# Substitutions in an antibody Fv against a Zn-ribbon OB-fold protein

The target was a Zn-ribbon domain-containing OB-fold protein from Hyphomicrobiales.

Target sequence: MASLTEALDHQPETGAFWDALAQGRFLLRHCRTCERAHWYPRAVCPHCAGTDTEWREASGKGRIYSYSISRTVQPQYAIAYVTLAEGPTMMTNIVDGDLERIAIDAAVELAPGHSVEGTALPVFRLMCLERDED

Starting Fv, numbered sequentially along each chain: VH: QVELVQSGAEVKKPGESLKISCKGSRYTFTDSAIGWVRQAPGKGLEWMGEIDLYRNRIEYSPSFQGQVTISADKSISTAYLQWSSLKASDTAMYYCAREHLVYMNLRYWGQGTLVTVSS VL: DIALTQPASVSGSPGQSITISCTGTSSDNANMKYVSWYQQHPGKAPKLMIHEVSKRRSGVSNRFSGSKSGNTASLTISGLQAEDEADYYCSSVYTFGGIYVFGGGTKLTVL

Computed backbone of the complex, before any changes:
Amino acid sequence: MASLTEALDHQPETGAFWDALAQGRFLLRHCRTCERAHWYPRAVCPHCAGTDTEWREASGKGRIYSYSISRTVQPQYAIAYVTLAEGPTMMTNIVDGDLERIAIDAAVELAPGHSVEGTALPVFRLMCLERDED
Amino acid sequence: QVELVQSGAEVKKPGESLKISCKGSRYTFTDSAIGWVRQAPGKGLEWMGEIDLYRNRIEYSPSFQGQVTISADKSISTAYLQWSSLKASDTAMYYCAREHLVYMNLRYWGQGTLVTVSS
Amino acid sequence: DIALTQPASVSGSPGQSITISCTGTSSDNANMKYVSWYQQHPGKAPKLMIHEVSKRRSGVSNRFSGSKSGNTASLTISGLQAEDEADYYCSSVYTFGGIYVFGGGTKLTVL
Repeated sequence: MASLTEALDHQPETGAFWDALAQGRFLLRHCRTCERAHWYPRAVCPHCAGTDTEWREASGKGRIYSYSISRTVQPQYAIAYVTLAEGPTMMTNIVDGDLERIAIDAAVELAPGHSVEGTALPVFRLMCLERDED
Repeated sequence: QVELVQSGAEVKKPGESLKISCKGSRYTFTDSAIGWVRQAPGKGLEWMGEIDLYRNRIEYSPSFQGQVTISADKSISTAYLQWSSLKASDTAMYYCAREHLVYMNLRYWGQGTLVTVSS
Repeated sequence: DIALTQPASVSGSPGQSITISCTGTSSDNANMKYVSWYQQHPGKAPKLMIHEVSKRRSGVSNRFSGSKSGNTASLTISGLQAEDEADYYCSSVYTFGGIYVFGGGTKLTVL
């Protein structure tokens, strides 16, 4: 929680993202020039430096690429890099209370999460889904 | 083990309404999406749209937007596909399939519902 | 607009290998990392064989394999058997929204 909150300073160009997140909607920036989505949702594309970028509503679904669980502090927490279905990989917290289910490639989704001040945070939780058999 | 059972075949006239069903069992219905796939006689598969039962969202293929309505009743684990006014070109086999929300495949399929629309 | 192009038909003799291609259009935003392959025998529902390009569904023979190069995915069936005679469809998923598209299908005939 704390590390993700500290990393996500609000900037003027990201207002739409935070407004949508407060409503449970997850936006990504998509570059029309190179046809790639990006995180963090800046107006300029980090892949090609293009400025023809737009907001698109993303699925809020992803898979754990890598993770770290802090077990020596209370409450225990997990930091993860999550690869979104739309392509980008982002650093976030896994807020599912069952840290033992965290694994590489595990399915995650955008979850309700707020700072102590009530500001919505882009955090993810494990989905209670059947794992793909392969 | 996962089972999707669809309603029986339908014979209809143009202009009539129709609602067909797909009942899921042996899995948690709300942990998936149900997709609908059309196959006209002698033709290929066409994805029509889905209902995401986890997020309560409905998506349609652009080709079918406004042509059909997808819905579900979670209390009886059943998804629906409906037309307000059938056309002869709606004659097809209609499959439902369970879509994995993250791994993005159609692993489990219903047996199909044949819809015949003729005057 | 997304389209997946497959050959209309392919054929082979028992014991041979065949490959079915699935090519996305250059202008589409289809995410070719989610390509799946389905087998459909006459009068039956489709059956998932391969997902995420190359991952076989449990219970699918290792004679079936999938690969991708650029915007073209391929299904290879080695050691052809009579029961492999069926229609084969590829599918992909749009990057945003999880919208699926199927290829036009390929009829495999085993001679």

Every structure and outcome described here came from computational prediction, not from measurement.

## Heavy His100Val, heavy Val102Leu and light Phe96Trp

I'd call this mutant a big loser for predicted binding. In the parent, heavy His100 hydrogen-bonded to the backbone of target Glu130, and heavy Val102 lay against target Arg63, Ala107 and Met127. Light Phe96, in CDR-L3, nestled among target Leu28, His30, Ala37, Arg56, Glu57, Ala58 and Glu86. The mutant could not be placed reliably. Valine's side chain cannot hydrogen-bond and the other replacements add bulk, so any of them could have contributed.

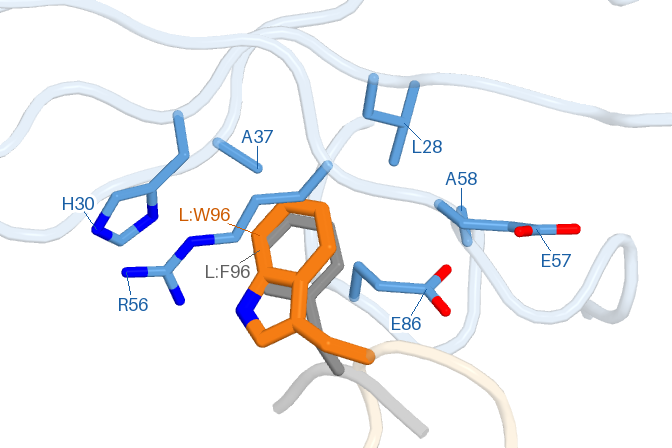
Light Phe96Trp near target Leu28, His30 and Arg56, with the old side chain gray, the new one orange and target residues blue. Only one of the repeated predictions is pictured each time, with dashes for its possible hydrogen bonds; the description keeps to bonds found in a majority of the models.

## Light Asn31Trp and Thr95Lys

The model said this pair greatly weakened the interface. Light Asn31, in CDR-L1, had grazed target Ala85, while light Thr95 rested on target Glu86. Lysine beside a glutamate looks attractive, but no dependable complex emerged, perhaps because one or both larger side chains did not fit.

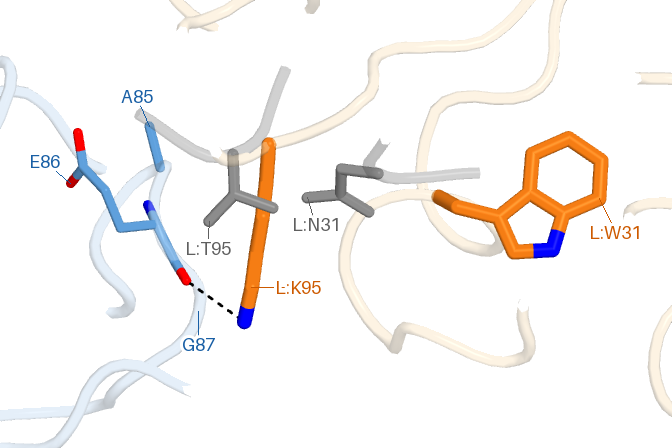
Light Thr95Lys and Asn31Trp beside target Ala85, Glu86 and Gly87.

## Heavy Tyr103His

Predicted engagement of the target waned sharply with heavy Tyr103His. This CDR-H3 tyrosine had leaned on target Arg63, Arg131 and Asp132 and hydrogen-bonded to the backbone of target Asp105. With histidine, the binding geometry became uncertain. The smaller ring probably could neither cover the same surface nor reach that backbone.

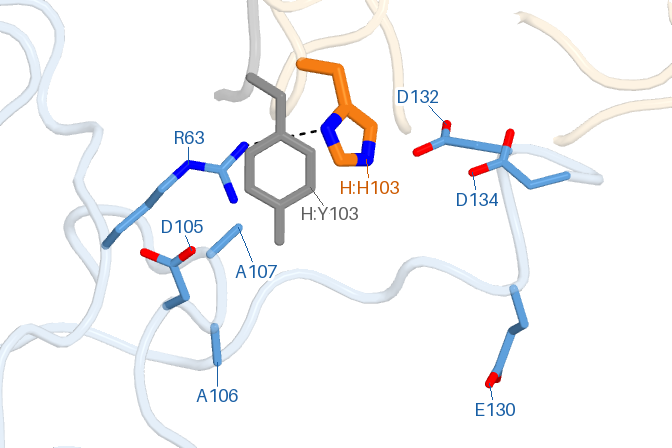
Heavy Tyr103His among target Arg63, Asp105 and Asp132.

## Heavy Tyr103Ile and light Gly97Ala

If I had to sum up this pair's prediction in a word, it'd be worse, and by a wide margin. Isoleucine removed the ring and hydroxyl that had met target Arg63 and Asp105, and no convincing arrangement was found. Light Gly97 had no stable target contact, but alanine might have strained CDR-L3, so the blame could not be assigned.

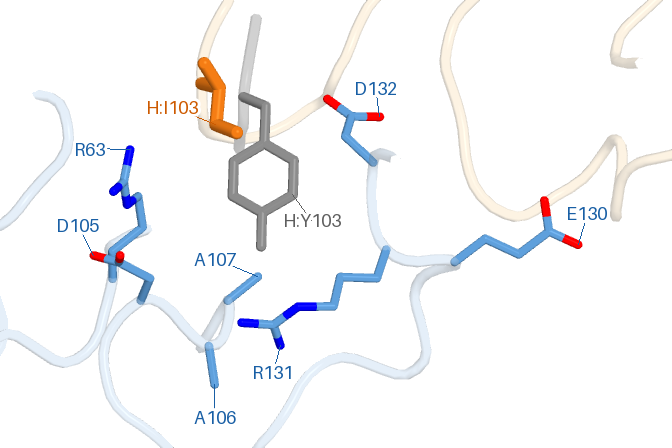
Heavy Tyr103Ile near target Arg63, Asp105, Arg131 and Asp132.

## Heavy Leu101Lys, light Ser58Trp and light Phe96Leu

This mutant was expected to bind far less avidly than the parent. Heavy Leu101 had sat against target Lys61, Met127 and Leu129, and the backbone of light Ser58 had hydrogen-bonded to target Asp134. The new contacts were unresolved. Lysine may have repelled target Lys61, tryptophan may have crowded CDR-L2, or leucine may have underfilled the site of light Phe96.

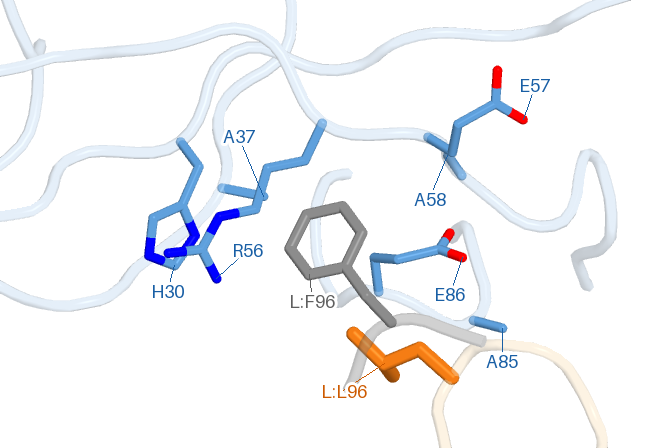
Light Phe96Leu among target His30, Ala37, Arg56 and Glu86.

## Heavy Leu101Met and light His51Tyr

I'd call this pair a decisive loser for modelled binding. Light His51, a framework residue, had hydrogen-bonded to target Asp132, and the longer tyrosine might not preserve that geometry. Methionine kept heavy position 101 hydrophobic but gave up leucine's branched shape. Without a trustworthy structure, both explanations remained open.

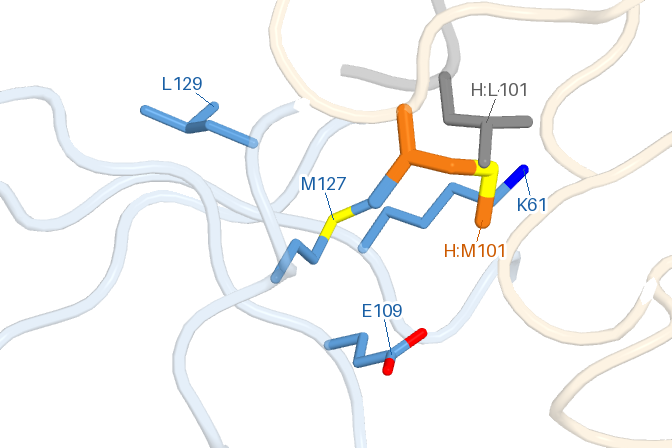
Heavy Leu101Met beside target Lys61, Met127 and Leu129.

## Heavy Arg107Tyr

According to the model, heavy Arg107Tyr severely weakened the interface. The CDR-H3 arginine had formed salt bridges with target Asp132 and Glu133, and the mutant found no clear position on the target. Tyrosine is uncharged, which suggests that the target's acidic tail needed a positive partner here.

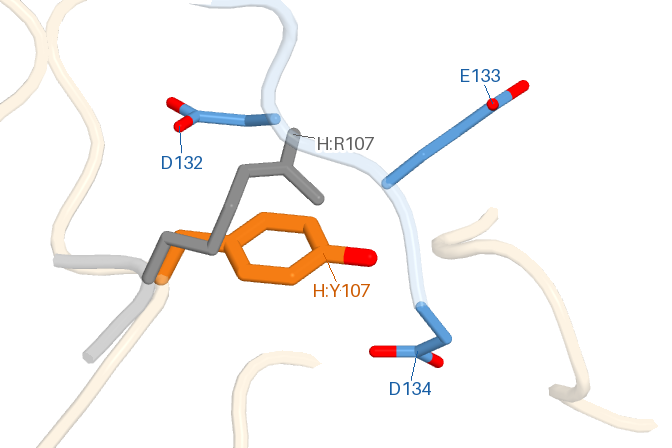
Heavy Arg107Tyr alongside target Asp132, Glu133 and Asp134.

## Heavy Tyr54Phe and Tyr103Phe

Computed engagement fell steeply with these substitutions. Heavy Tyr54, in CDR-H2, had hydrogen-bonded to target Glu109, and heavy Tyr103 to the backbone of target Asp105. Phenylalanine kept both rings, yet the complex became uncertain. At least one hydroxyl apparently mattered, though this mutant could not show which.

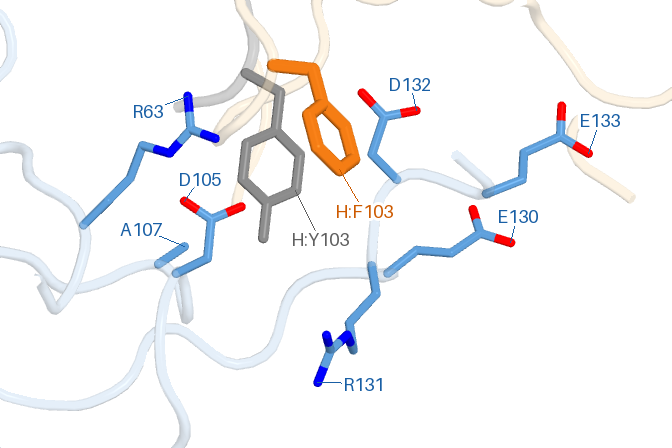
Heavy Tyr103Phe, overlaid on the parent's pose, near target Arg63, Asp105 and Asp132.

## Heavy Leu101Gln

In a word, the prediction for heavy Leu101Gln was worse, drastically so. Leucine had met target Met127, Leu129 and Lys61, all of which offer nonpolar surface, whereas the mutant gave no credible bound structure. Burying a polar amide there was probably costly.

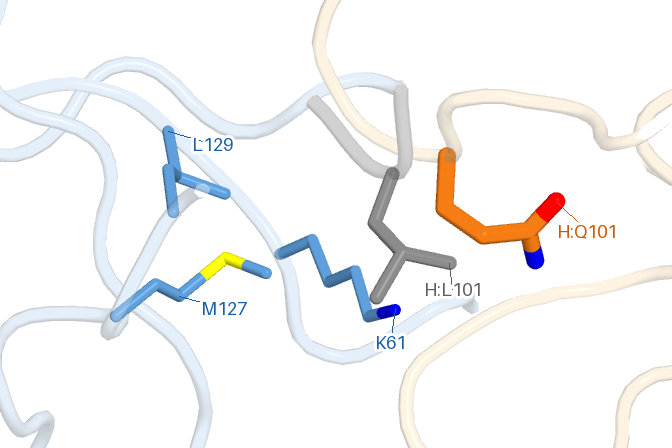
Heavy Leu101Gln beside target Lys61, Met127 and Leu129.

## Heavy Arg55Gln and Arg57Asn

The Fv with this pair was predicted to bind much less avidly than the parent. In CDR-H2, heavy Arg55 had made a salt bridge with target Glu109 and a hydrogen bond to the backbone of target Gly60, while heavy Arg57 paired with target Glu57. The mutant's placement was unreliable, plausibly because shorter, neutral amides cannot replace those charge pairs.

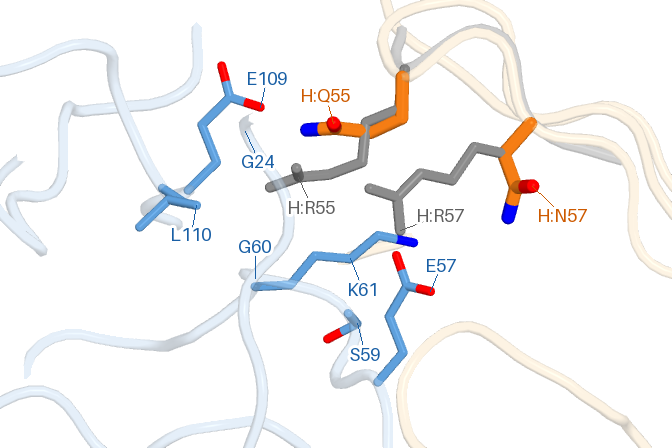
Heavy Arg55Gln and Arg57Asn, overlaid on the parent's pose, near target Glu57, Gly60 and Glu109.

## Light Arg57Leu and Phe96Asn

I'd call this mutant a major loser for computed binding. Light Arg57, in CDR-L2, had only brushed target Asp134, whereas light Phe96 was extensively surrounded. No firm complex was predicted. Trading that ring for a small amide seemed the likelier cause, although it was not tested alone.

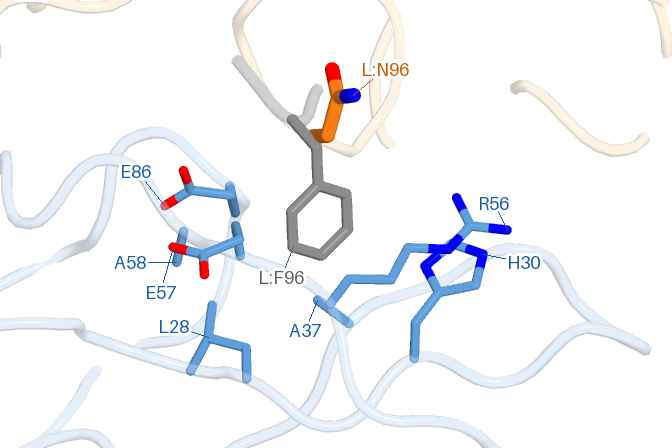
Light Phe96Asn among target Leu28, His30, Arg56 and Glu86.

## Heavy Asp31Asn

The model said heavy Asp31Asn strengthened the interface. This CDR-H1 aspartate had rested against target Leu129. Asparagine kept that contact and added a hydrogen bond to the backbone of target Cys128. An amide can donate to a backbone carbonyl where a carboxylate cannot, and shedding negative charge near the acidic tail may also have helped. This mutant became the parent.

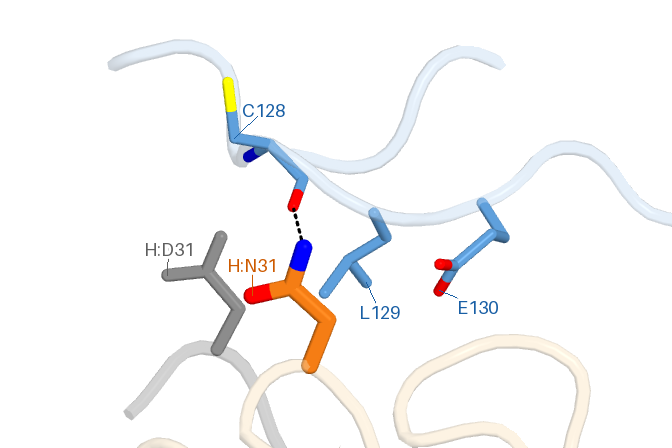
Heavy Asp31Asn beside target Cys128, Leu129 and Glu130.

## Light Tyr34Trp

Modelled engagement waned dramatically with light Tyr34Trp. The CDR-L1 tyrosine had skimmed target Arg63, Leu84 and Ala85. Tryptophan settled against target Arg63, and heavy Asn105 gained a hydrogen bond to target Asp132. These contacts did not explain the loss, and the parent kept its tyrosine.

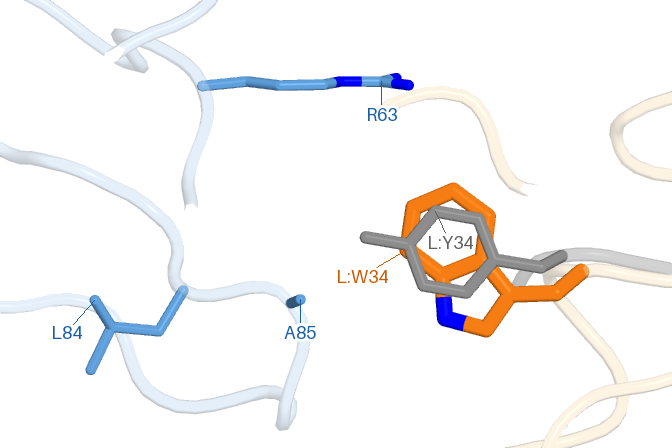
Light Tyr34Trp near target Arg63, Leu84 and Ala85.

## Light Ser26His, Ser27Asn and Tyr94Asp

If I had to sum up this mutant's prediction in a word, it'd be better. Light Ser26 had scarcely reached target Glu35, but the longer histidine lay against it and hydrogen-bonded to it. Light Asn27 newly grazed target Cys34, while light position 94 had no stable contact before or after. Elsewhere, heavy His100 gained contact with target Leu129, and heavy Asn105 a hydrogen bond to target Asp132. The histidine offered a plausible explanation, but its effect was not isolated. All three substitutions were carried forward.

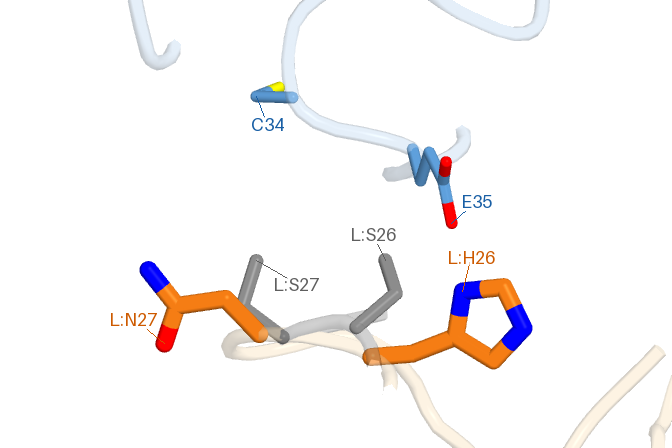
Light Ser26His and Ser27Asn beside target Cys34 and Glu35.

## Heavy Asn31Asp and Tyr103His

The Fv with this pair was expected to bind far less avidly than the parent. It gave up the side chains that had hydrogen-bonded to the target backbone at Cys128 and Asp105, and it could not be positioned with confidence. That agreed with the earlier single substitutions at both positions, and neither change was kept.

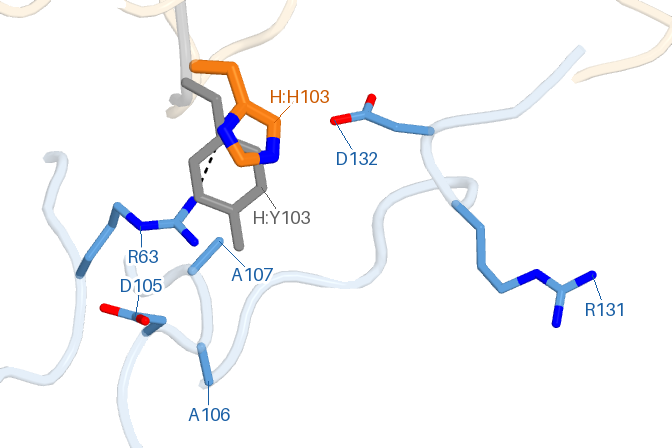
Heavy Tyr103His near target Arg63, Asp105 and Asp132.

## Heavy Ala33Gly and light Asn29Leu

I'd call this pair a winner for predicted binding. Light Asn29 had brushed target Arg36, but neither new residue made a stable target contact. Instead, heavy Tyr27 gained contact with target Glu130, and heavy Asn31 settled against target Cys128 and formed a backbone-to-backbone hydrogen bond with target Glu130. Heavy Tyr54 lost its contacts with target Glu109, as did heavy Val102 with target Met127. A shift in loop shape may have favored CDR-H1, though neither substitution could be credited alone. Both were kept.

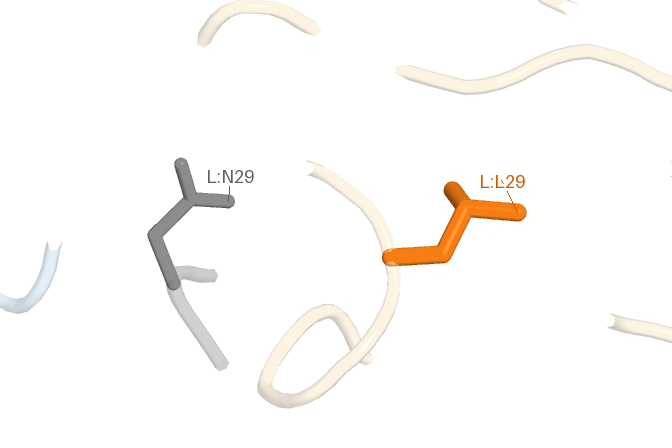
Light Asn29Leu, with the parent overlaid on the new pose and no target residue close enough to draw.

## What the predictions favored

The best design combined heavy Asp31Asn and Ala33Gly with light Ser26His, Ser27Asn, Asn29Leu and Tyr94Asp. Its interface was confidently predicted and ranked far above the starting one.

Final sequence: VH: QVELVQSGAEVKKPGESLKISCKGSRYTFTNSGIGWVRQAPGKGLEWMGEIDLYRNRIEYSPSFQGQVTISADKSISTAYLQWSSLKASDTAMYYCAREHLVYMNLRYWGQGTLVTVSS VL: DIALTQPASVSGSPGQSITISCTGTHNDLANMKYVSWYQQHPGKAPKLMIHEVSKRRSGVSNRFSGSKSGNTASLTISGLQAEDEADYYCSSVDTFGGIYVFGGGTKLTVL

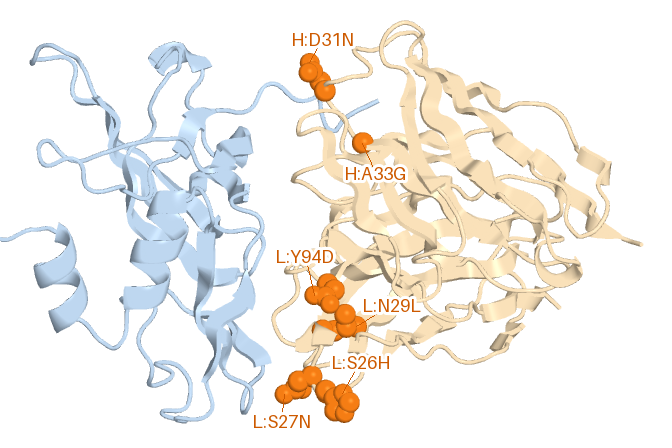
The whole final complex, with the target pale blue, the Fv pale orange and side chains that differ from the start as orange spheres.

Along the target's acidic tail, from Glu130 to Asp134, the predictions favored positive partners, notably heavy Arg107, joined in the final model by heavy Arg98 and light Arg57. Heavy Arg55 likewise paired with target Glu109. The target's backbone was best served by hydrogen bonds from a neutral asparagine at heavy 31 and a tyrosine at heavy 103.

The favored nonpolar contacts came from branched heavy Leu101 and Val102 around target Leu129, and from the ring of light Phe96 beside target Leu28 and His30. Of these, only heavy Leu101 was changed alone, so the other preferences were less certain.

The predictions argued against a polar residue at heavy 101, replacing heavy Tyr103, removing the charge at heavy 107, aspartate at heavy 31 and tryptophan at light 34. They favored keeping the central side chains and varying the residues around them.